The surface of this bacterial acyltransferase that the binder covers is a patchwork of strand edges and loops. Greasy side chains (I6, L11, I12, F49, I67, V83) lie among glycines that leave backbone exposed, with N47 and T13 as polar points and K93 and W102 at one margin. The sequence shown may be one domain of a longer protein.

Target sequence: MGPISIGSGTLITGYVSVTDIEHAYHAIDVPILEQPSVWKETRIGRNCFLGMGARVQAGTILGDGCIVGANAVVRGEFPPYSVIVGAPGRVVKRYTPESGTWQRVASTHSIESSS

The binder is a 67-residue miniprotein with one short strand followed by three helices.

Starting binder sequence: QNPYFILPGGNSEEEIDRFISELKGLSSEELRSLRDVVRRYLAVMDDESDEVRRARRIARRMDEMLQ

Backbone model:
């Protein structure tokens, strides 16, 4: 089973979808809906805000305190306190405990200089 | 219980009133936590959309509940 879990305090707005099943599409001569389904656990953390029309795709792991922008299509793992927008969803801001503010994330110049 | 919450998609006062009514069972600590979620959304979304306007109205109602 691929259950959906949604953490306490999370606020989900209208027209949001959260799924834990995905169809395989590696067989190009078979319609996608006729291919076998794949269960993927979907976890949404505590104290998240899912904007109107957001689509959380199967297998997504959202850390605590994430904000998903309206109409975003979200798939994959996102660290806590991320602001995720667009389709495909990308992190555009992160909460910085040192400053106590949300800081813009550089999107294309440098991906990893983590410590 | 500490469930997640679903905000209705409509902007009518009736829908907002029903959502606020569901919050009356929360402790002050729980309500502050939910208000923080709404406030964080408002801090990062600085447009004039209907969604942001609705979130502002809800935050004001939560403020009133906590007074």

Every structure and every binding outcome described here is computed; none has been measured in a laboratory.

In the starting model, the binder's strand runs along the target's edge. Backbone hydrogen bonds join binder P3 to target G9, F5 to T10 and I12, and L7 to I12. From helix 2, S33 hydrogen-bonds to target N47, R40 bonds to the backbone of N47 and rests on W102, Y41 sits against F49, and V44 fills a pocket lined by I67, V83, K93 and W102. From helix 3, E51 bonds to target T13 and to the backbone of M52. This design is the first template; each variant is compared with the template of the moment.

The first variant combines I6N in the strand with S33D and Y41W in helix 2. Introducing these three substitutions into the binder is predicted to lower its affinity for the target greatly, so the template stands. In the template, I6 lightly touches target I12, S33 bonds to N47 and Y41 lies on F49. The model cannot place any of the three new side chains with confidence. A polar N6 probably suits the neighborhood of I12 poorly, but the three changes arrive together and the loss cannot be divided among them.

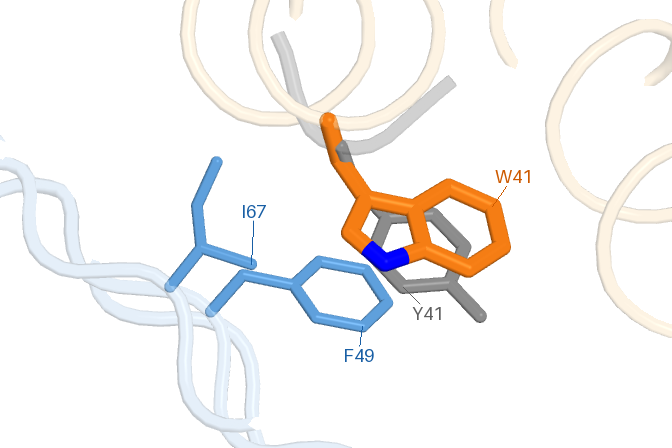
Y41W, with the old side chain in gray, the new one in orange and target residues F49 and I67 in blue. These views use one predicted model apiece and draw its polar contacts as dashes; a bond that most other predictions lack is treated as absent in the text.

The next substitution is N2E, in the loop before the strand. The interaction made by this variant is predicted to keep about the same strength as the template's, and the template is retained. N2 has no steady contact with the target, and E2 only grazes target S8. A side chain that does so little on either side of the exchange would be expected to matter little.

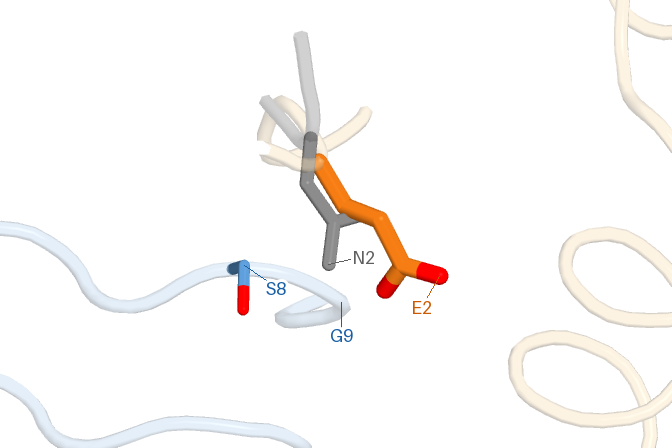
N2E, near target residues S8 and G9.

I6V and Y41W come next as a pair. Versus the template, this variant is probably much the weaker binder, and it is set aside. V6 is smaller than I6 but just as nonpolar, while W41 is a bulkier aromatic than the tyrosine that lies on target F49. Neither new side chain has a reliable position in the model, so the contacts do not explain the drop or say which change matters more.

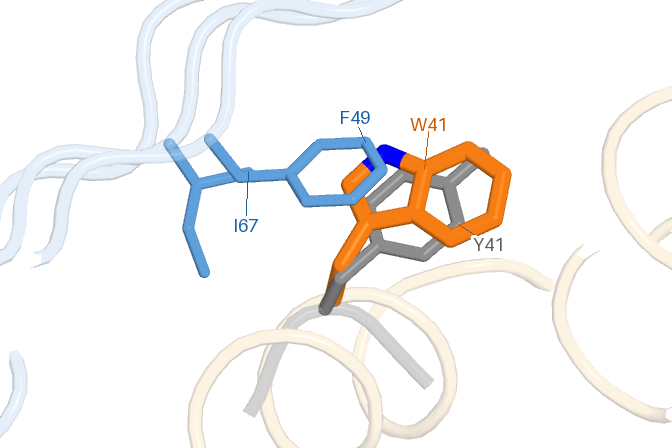
Y41W, with target residues F49 and I67.

F5Y adds a hydroxyl to the aromatic ring in the middle of the binder's strand. On this prediction, F5Y would make binding no different to speak of, and F5 stays in the template. The backbone hydrogen bonds to target T10 and I12 persist, and the Y5 side chain now also rests on L11. The ring is kept, which may be why the exchange is tolerated; the extra contact brings no visible benefit.

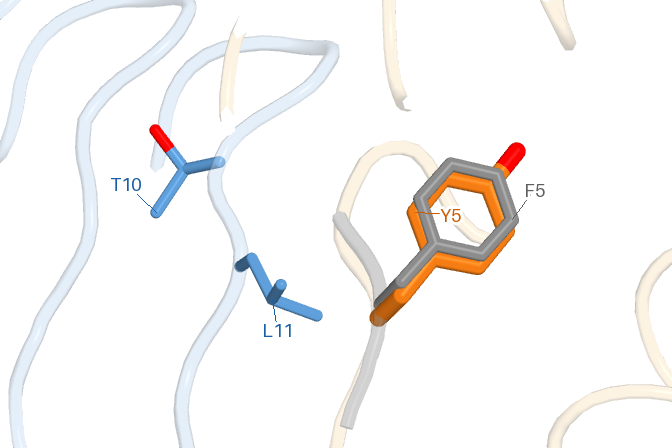
F5Y, with target residues T10 and L11.

F5I places a branched aliphatic side chain at the same position. Scored against the template, this variant's predicted binding is judged worse, and F5 remains. I5 keeps both backbone bonds and also reaches target L11, but F19 in helix 1 loses its own contact with L11. Since tyrosine is tolerated here, the missing aromatic ring is a plausible reason for the decline.

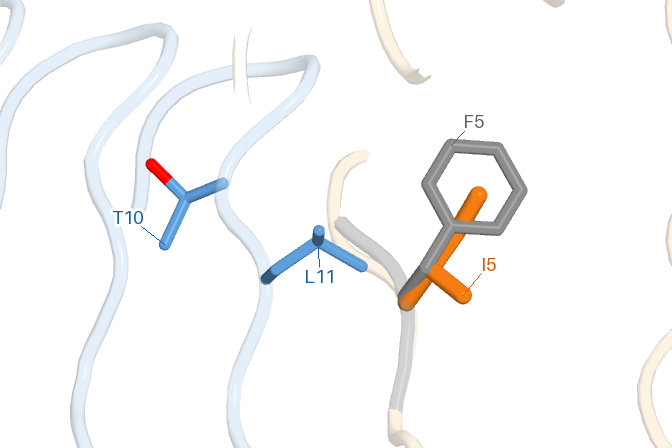
F5I, with target residues T10 and L11.

G9T gives a side chain to a bare glycine in the loop after the strand. Summary for G9T: a predicted improvement, and T9 joins the template. G9 grazes target G14, whereas T9 touches both G14 and M52, though lightly. Nearby, F5 now packs against L11, and L7 against L11 and F49, while F19 gives up its hold on L11. The gain probably comes from this added nonpolar contact along the strand rather than from T9 alone.

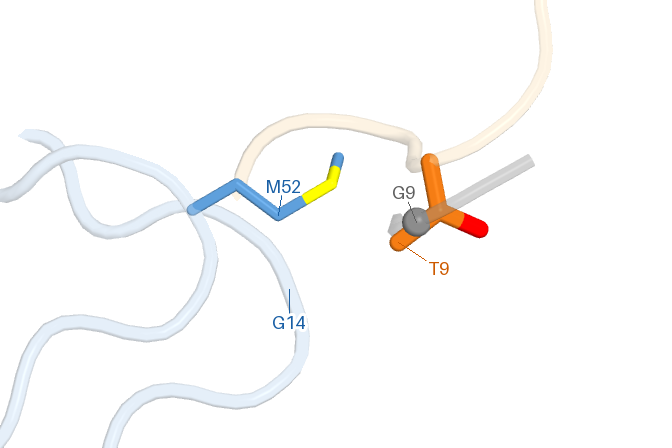
G9T, with target residues G14 and M52.

The following variant changes three neighbors at once: P3G, Y4Q and F5G. Introducing them into the binder is predicted to lower its affinity for the target greatly, and none is kept. In the template, Y4 covers target I6, T10 and I12, and F5 packs on L11. Q4 is polar and G5 has no side chain, so much nonpolar surface is removed. The model no longer places this stretch confidently, and the share owed to each change is unknown.

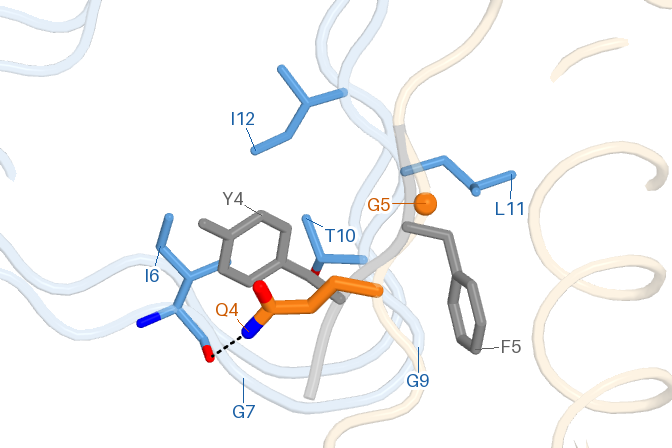
Y4Q and F5G, with target residues I6, G7, G9, T10, L11 and I12.

F5V in the strand is paired with E51M in helix 3. The interaction made by this variant is predicted to lose much of its strength against the template, which is unchanged. V5 keeps the backbone bonds and the contact with target L11. M51 shifts to F49 and gives up everything E51 had: the bonds to T13 and to the backbone of M52, and the packing on target G51 and M52. Methionine cannot replace a carboxylate's hydrogen bonds, a likely part of the loss, though F5V may contribute.

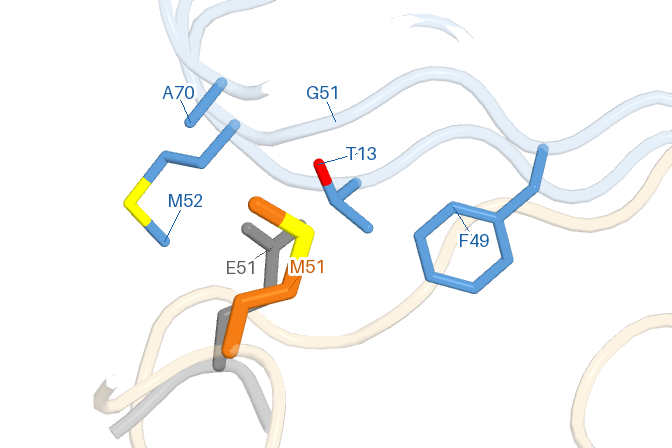
E51M, with target residues T13, F49, G51, M52 and A70.

L34F and V38L in helix 2 are combined with M45L in the loop that follows. Versus the template, this variant is probably much the weaker binder, and all three are dropped. L34 packs on target G9 and L11, but F34 keeps only L11. L38 gains contact with L11 and F49, while L45 loses the light touches M45 made on I67, G69, V83 and V85. The added bulk may disturb the helix's fit, but the variant does not show which change is responsible.

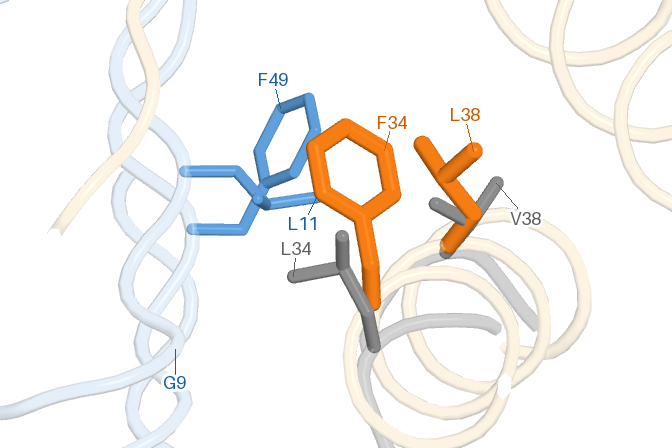
L34F and V38L, with target residues G9, L11 and F49.

Another triple brings together Y4L, F19L and E51Q. On this prediction, the three would make binding much weaker, and the template holds. Two aromatic rings and one negative charge disappear together. Y4 had covered target I6, T10 and I12, F19 had grazed L11, and E51 had bonded to T13 and M52. None of the replacements is placed confidently, so the model gives no contact-level account of the loss.

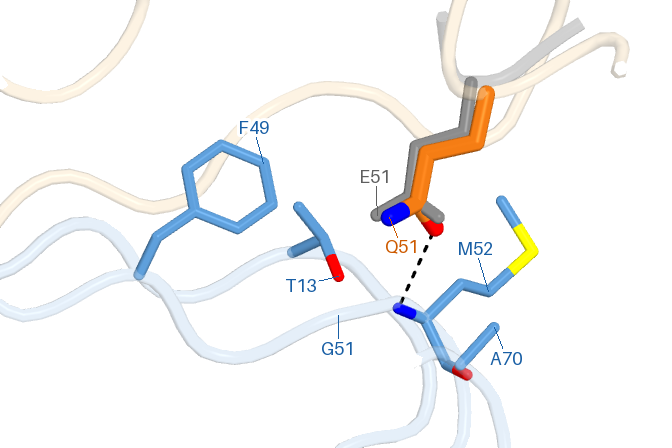
E51Q, with target residues T13, F49, G51, M52 and A70.

P3N, just before the strand, is paired with L34Y in helix 2. Scored against the template, this variant's predicted binding is judged much better, and both substitutions are carried forward. N3 keeps the backbone bond to target G9, and Y34 covers the same G9 and L11 that L34 did. Elsewhere, L7 gains a backbone bond to G14, while F5 loses L11 and E51 loses its packing on M52. The added backbone bond may help, but the pair leaves the credit unassigned.

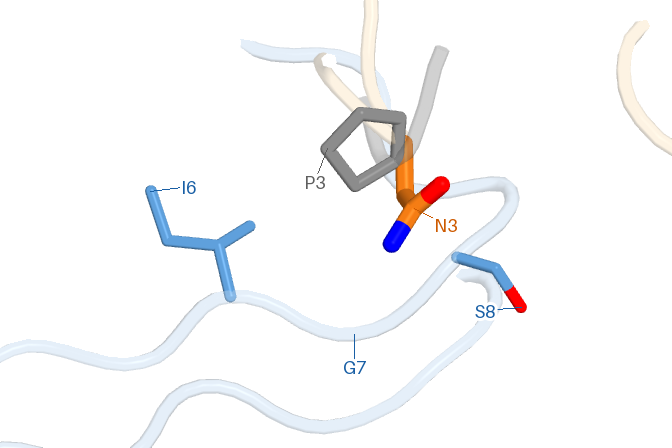
P3N, near target residues I6, G7 and S8.

E48D, R57Q and R60A all fall in or near helix 3. Summary for the three together: a neutral change by prediction, and the template keeps its original residues. None of these positions steadily touches the target before or after substitution. Even the loss of two positive charges makes little difference, as might be expected of side chains away from the interface.

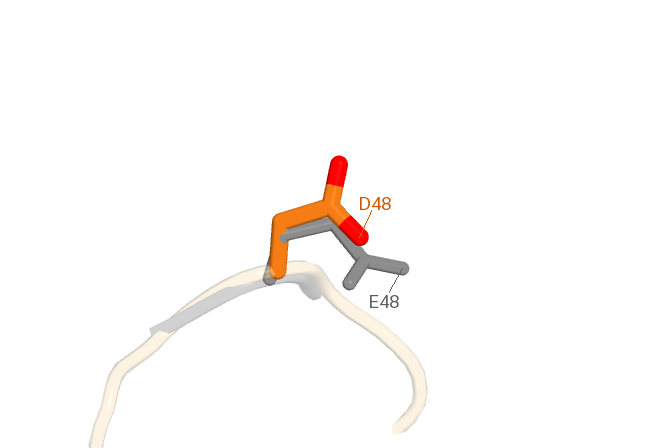
E48D, with no target residue close enough to be drawn.

I6L moves a single methyl branch in the strand. Introducing it into the binder is predicted to lower its affinity for the target greatly, so I6 stays. Both I6 and L6 pack on target I12, so the direct contact looks intact. The visible losses are at neighbors: the L7 backbone bond to G14 and the E51 bond to T13. Leucine is as greasy as isoleucine but differently shaped, and that difference probably upsets the strand's seating.

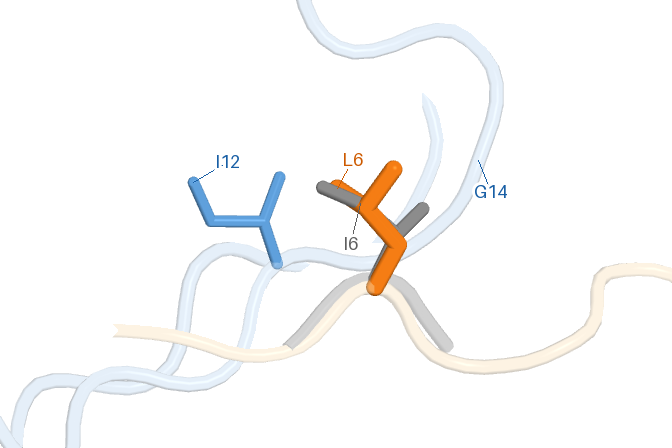
I6L, with target residues I12 and G14.

Y34S cuts the helix 2 tyrosine down to a small polar side chain. The interaction made by this variant is predicted to lose much of its strength against the template, and Y34 is retained. Y34 packs on target G9 and L11; S34 only brushes L11. F5 regains contact with L11, but L7 loses its backbone bond to G14. The loss of a large aromatic surface is the likeliest reason.

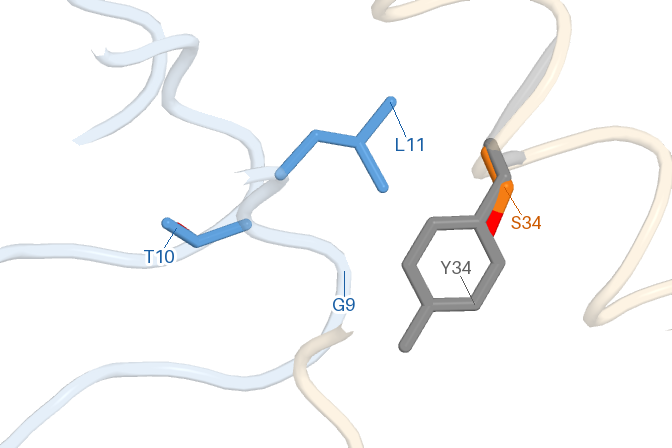
Y34S, with target residues G9, T10 and L11.

T9V swaps the loop threonine's hydroxyl for a methyl group. Versus the template, this variant is probably an equally good binder, or close to it, and T9 is kept. Both T9 and V9 pack on target G14, Y15 and M52. The two side chains are similar in size and shape, and their equivalence suggests that the hydroxyl contributes little here.

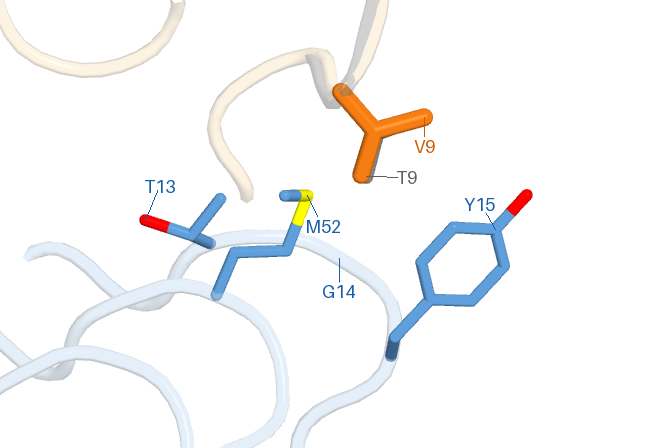
T9V, with target residues T13, G14, Y15 and M52.

L7G in the strand is combined with R40K in helix 2. On this prediction, the pair would make binding much weaker, and neither is adopted. L7 packs on target L11, T13 and F49; G7 has no side chain to do so, and its backbone bond to G14 is lost while the one to I12 remains. K40 no longer bonds to the N47 backbone or rests on W102. Lost nonpolar surface at position 7 is a probable cause, but R40K may share in it.

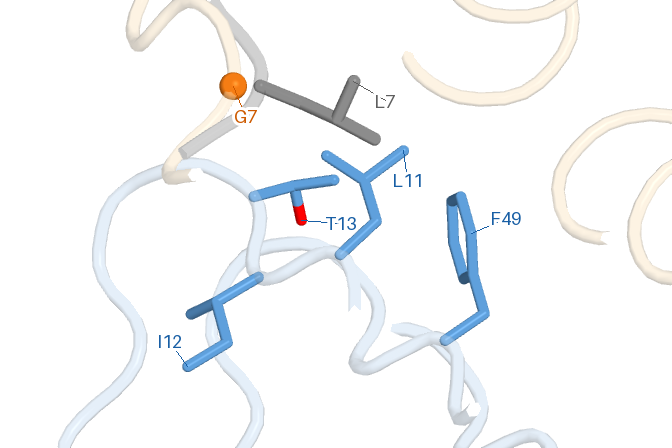
L7G, with target residues L11, I12, T13 and F49.

Q1S at the start of the chain, E22Q in helix 1 and R40H in helix 2 are introduced together. Scored against the template, this variant's predicted binding is judged better, and all three are carried forward. Positions 1 and 22 have no steady target contact in either version. H40 gives up R40's hydrogen bond to the N47 backbone but keeps its packing on W102, an aromatic surface that an imidazole ring can suit. The contacts point toward R40H without proving that it earns the gain.

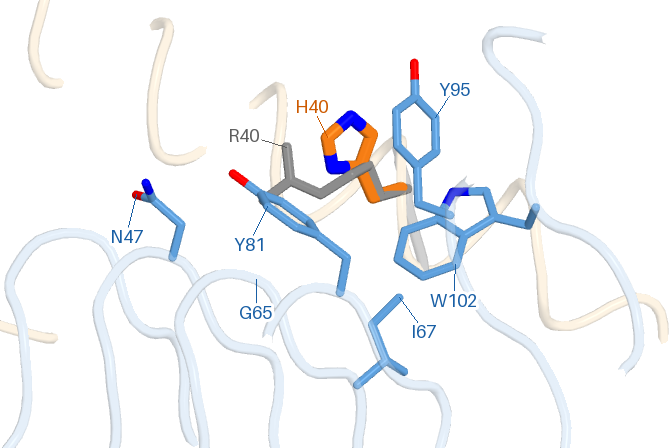
R40H, with target residues N47, G65, I67, Y81, Y95 and W102.

E51Q now appears alone. Summary for E51Q: a predicted setback, and E51 remains in the template. Q51 keeps the bond to the M52 backbone but loses the one to target T13, along with the packing on G51 and M52. I6 also loses I12, and V44 loses K93. Glutamine is nearly the size of glutamate, so the missing negative charge is the most likely reason.

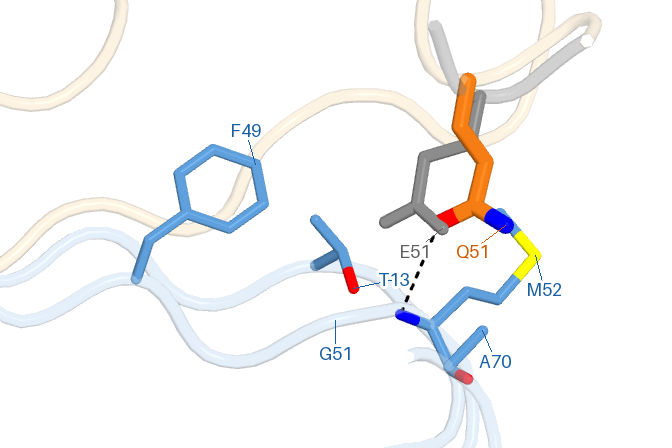
E51Q, with target residues T13, F49, G51, M52 and A70.

Y34F removes only the hydroxyl from the helix 2 tyrosine. Introducing it into the binder is predicted to lower its affinity for the target, so Y34 stays. F34 still packs on target G9 and L11, but I6 loses I12 and L7 loses its backbone bond to G14. The hydroxyl seems to matter, yet no contact of its own is seen in the model, so its role remains open.

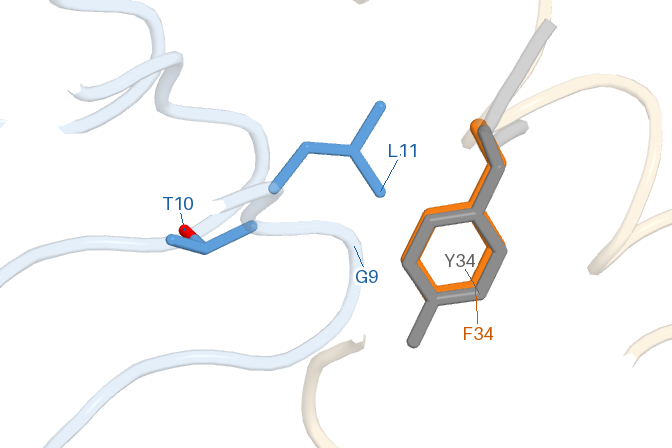
Y34F, with target residues G9, T10 and L11.

The best design is therefore the template that carries Q1S, P3N, G9T, E22Q, L34Y and R40H, and its binding is predicted to be much stronger than the starting binder's.

Final binder sequence: SNNYFILPTGNSEEEIDRFISQLKGLSSEELRSYRDVVRHYLAVMDDESDEVRRARRIARRMDEMLQ

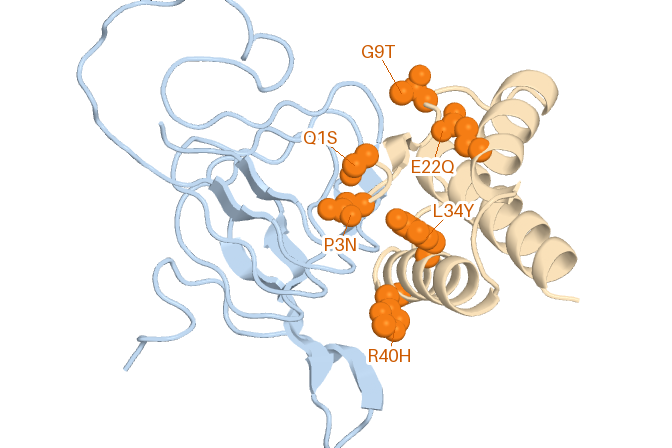
The whole final complex, with the target in pale blue, the binder in pale orange and the side chains that differ from the start as orange spheres.

For this target, the predictions favor a binder strand whose backbone pairs with G9, T10, I12 and G14, and whose side chains are nonpolar. Position 5 favors an aromatic ring: phenylalanine and tyrosine score alike, and isoleucine scores worse. Position 6 favors isoleucine, since leucine alone is costly; asparagine and valine also fail, though only in combinations. Leucine at position 7 and tyrosine at position 4 cover greasy target surface, and variants that remove them do badly, always alongside other changes. Position 9 favors a compact branched side chain, threonine or valine, over glycine.

On the helices, position 34 favors tyrosine. Serine is much worse and phenylalanine is worse, so both the ring and its hydroxyl appear to count. Position 51 favors glutamate, facing T13 and the M52 backbone; glutamine alone weakens predicted binding, and methionine fails in company with F5V. At position 40, an aromatic histidine against W102 looks promising, although it was never tested alone. Tryptophan at position 41 appears only in failing combinations with changes at position 6, so tyrosine is the safer choice there, not a proven need.

The predictions advise against trimming nonpolar side chains in the strand, removing the charge at position 51, or changing several contact residues at once. Positions 2, 48, 57 and 60, which have little or no contact with the target, appear free to vary, at least among the substitutions tried.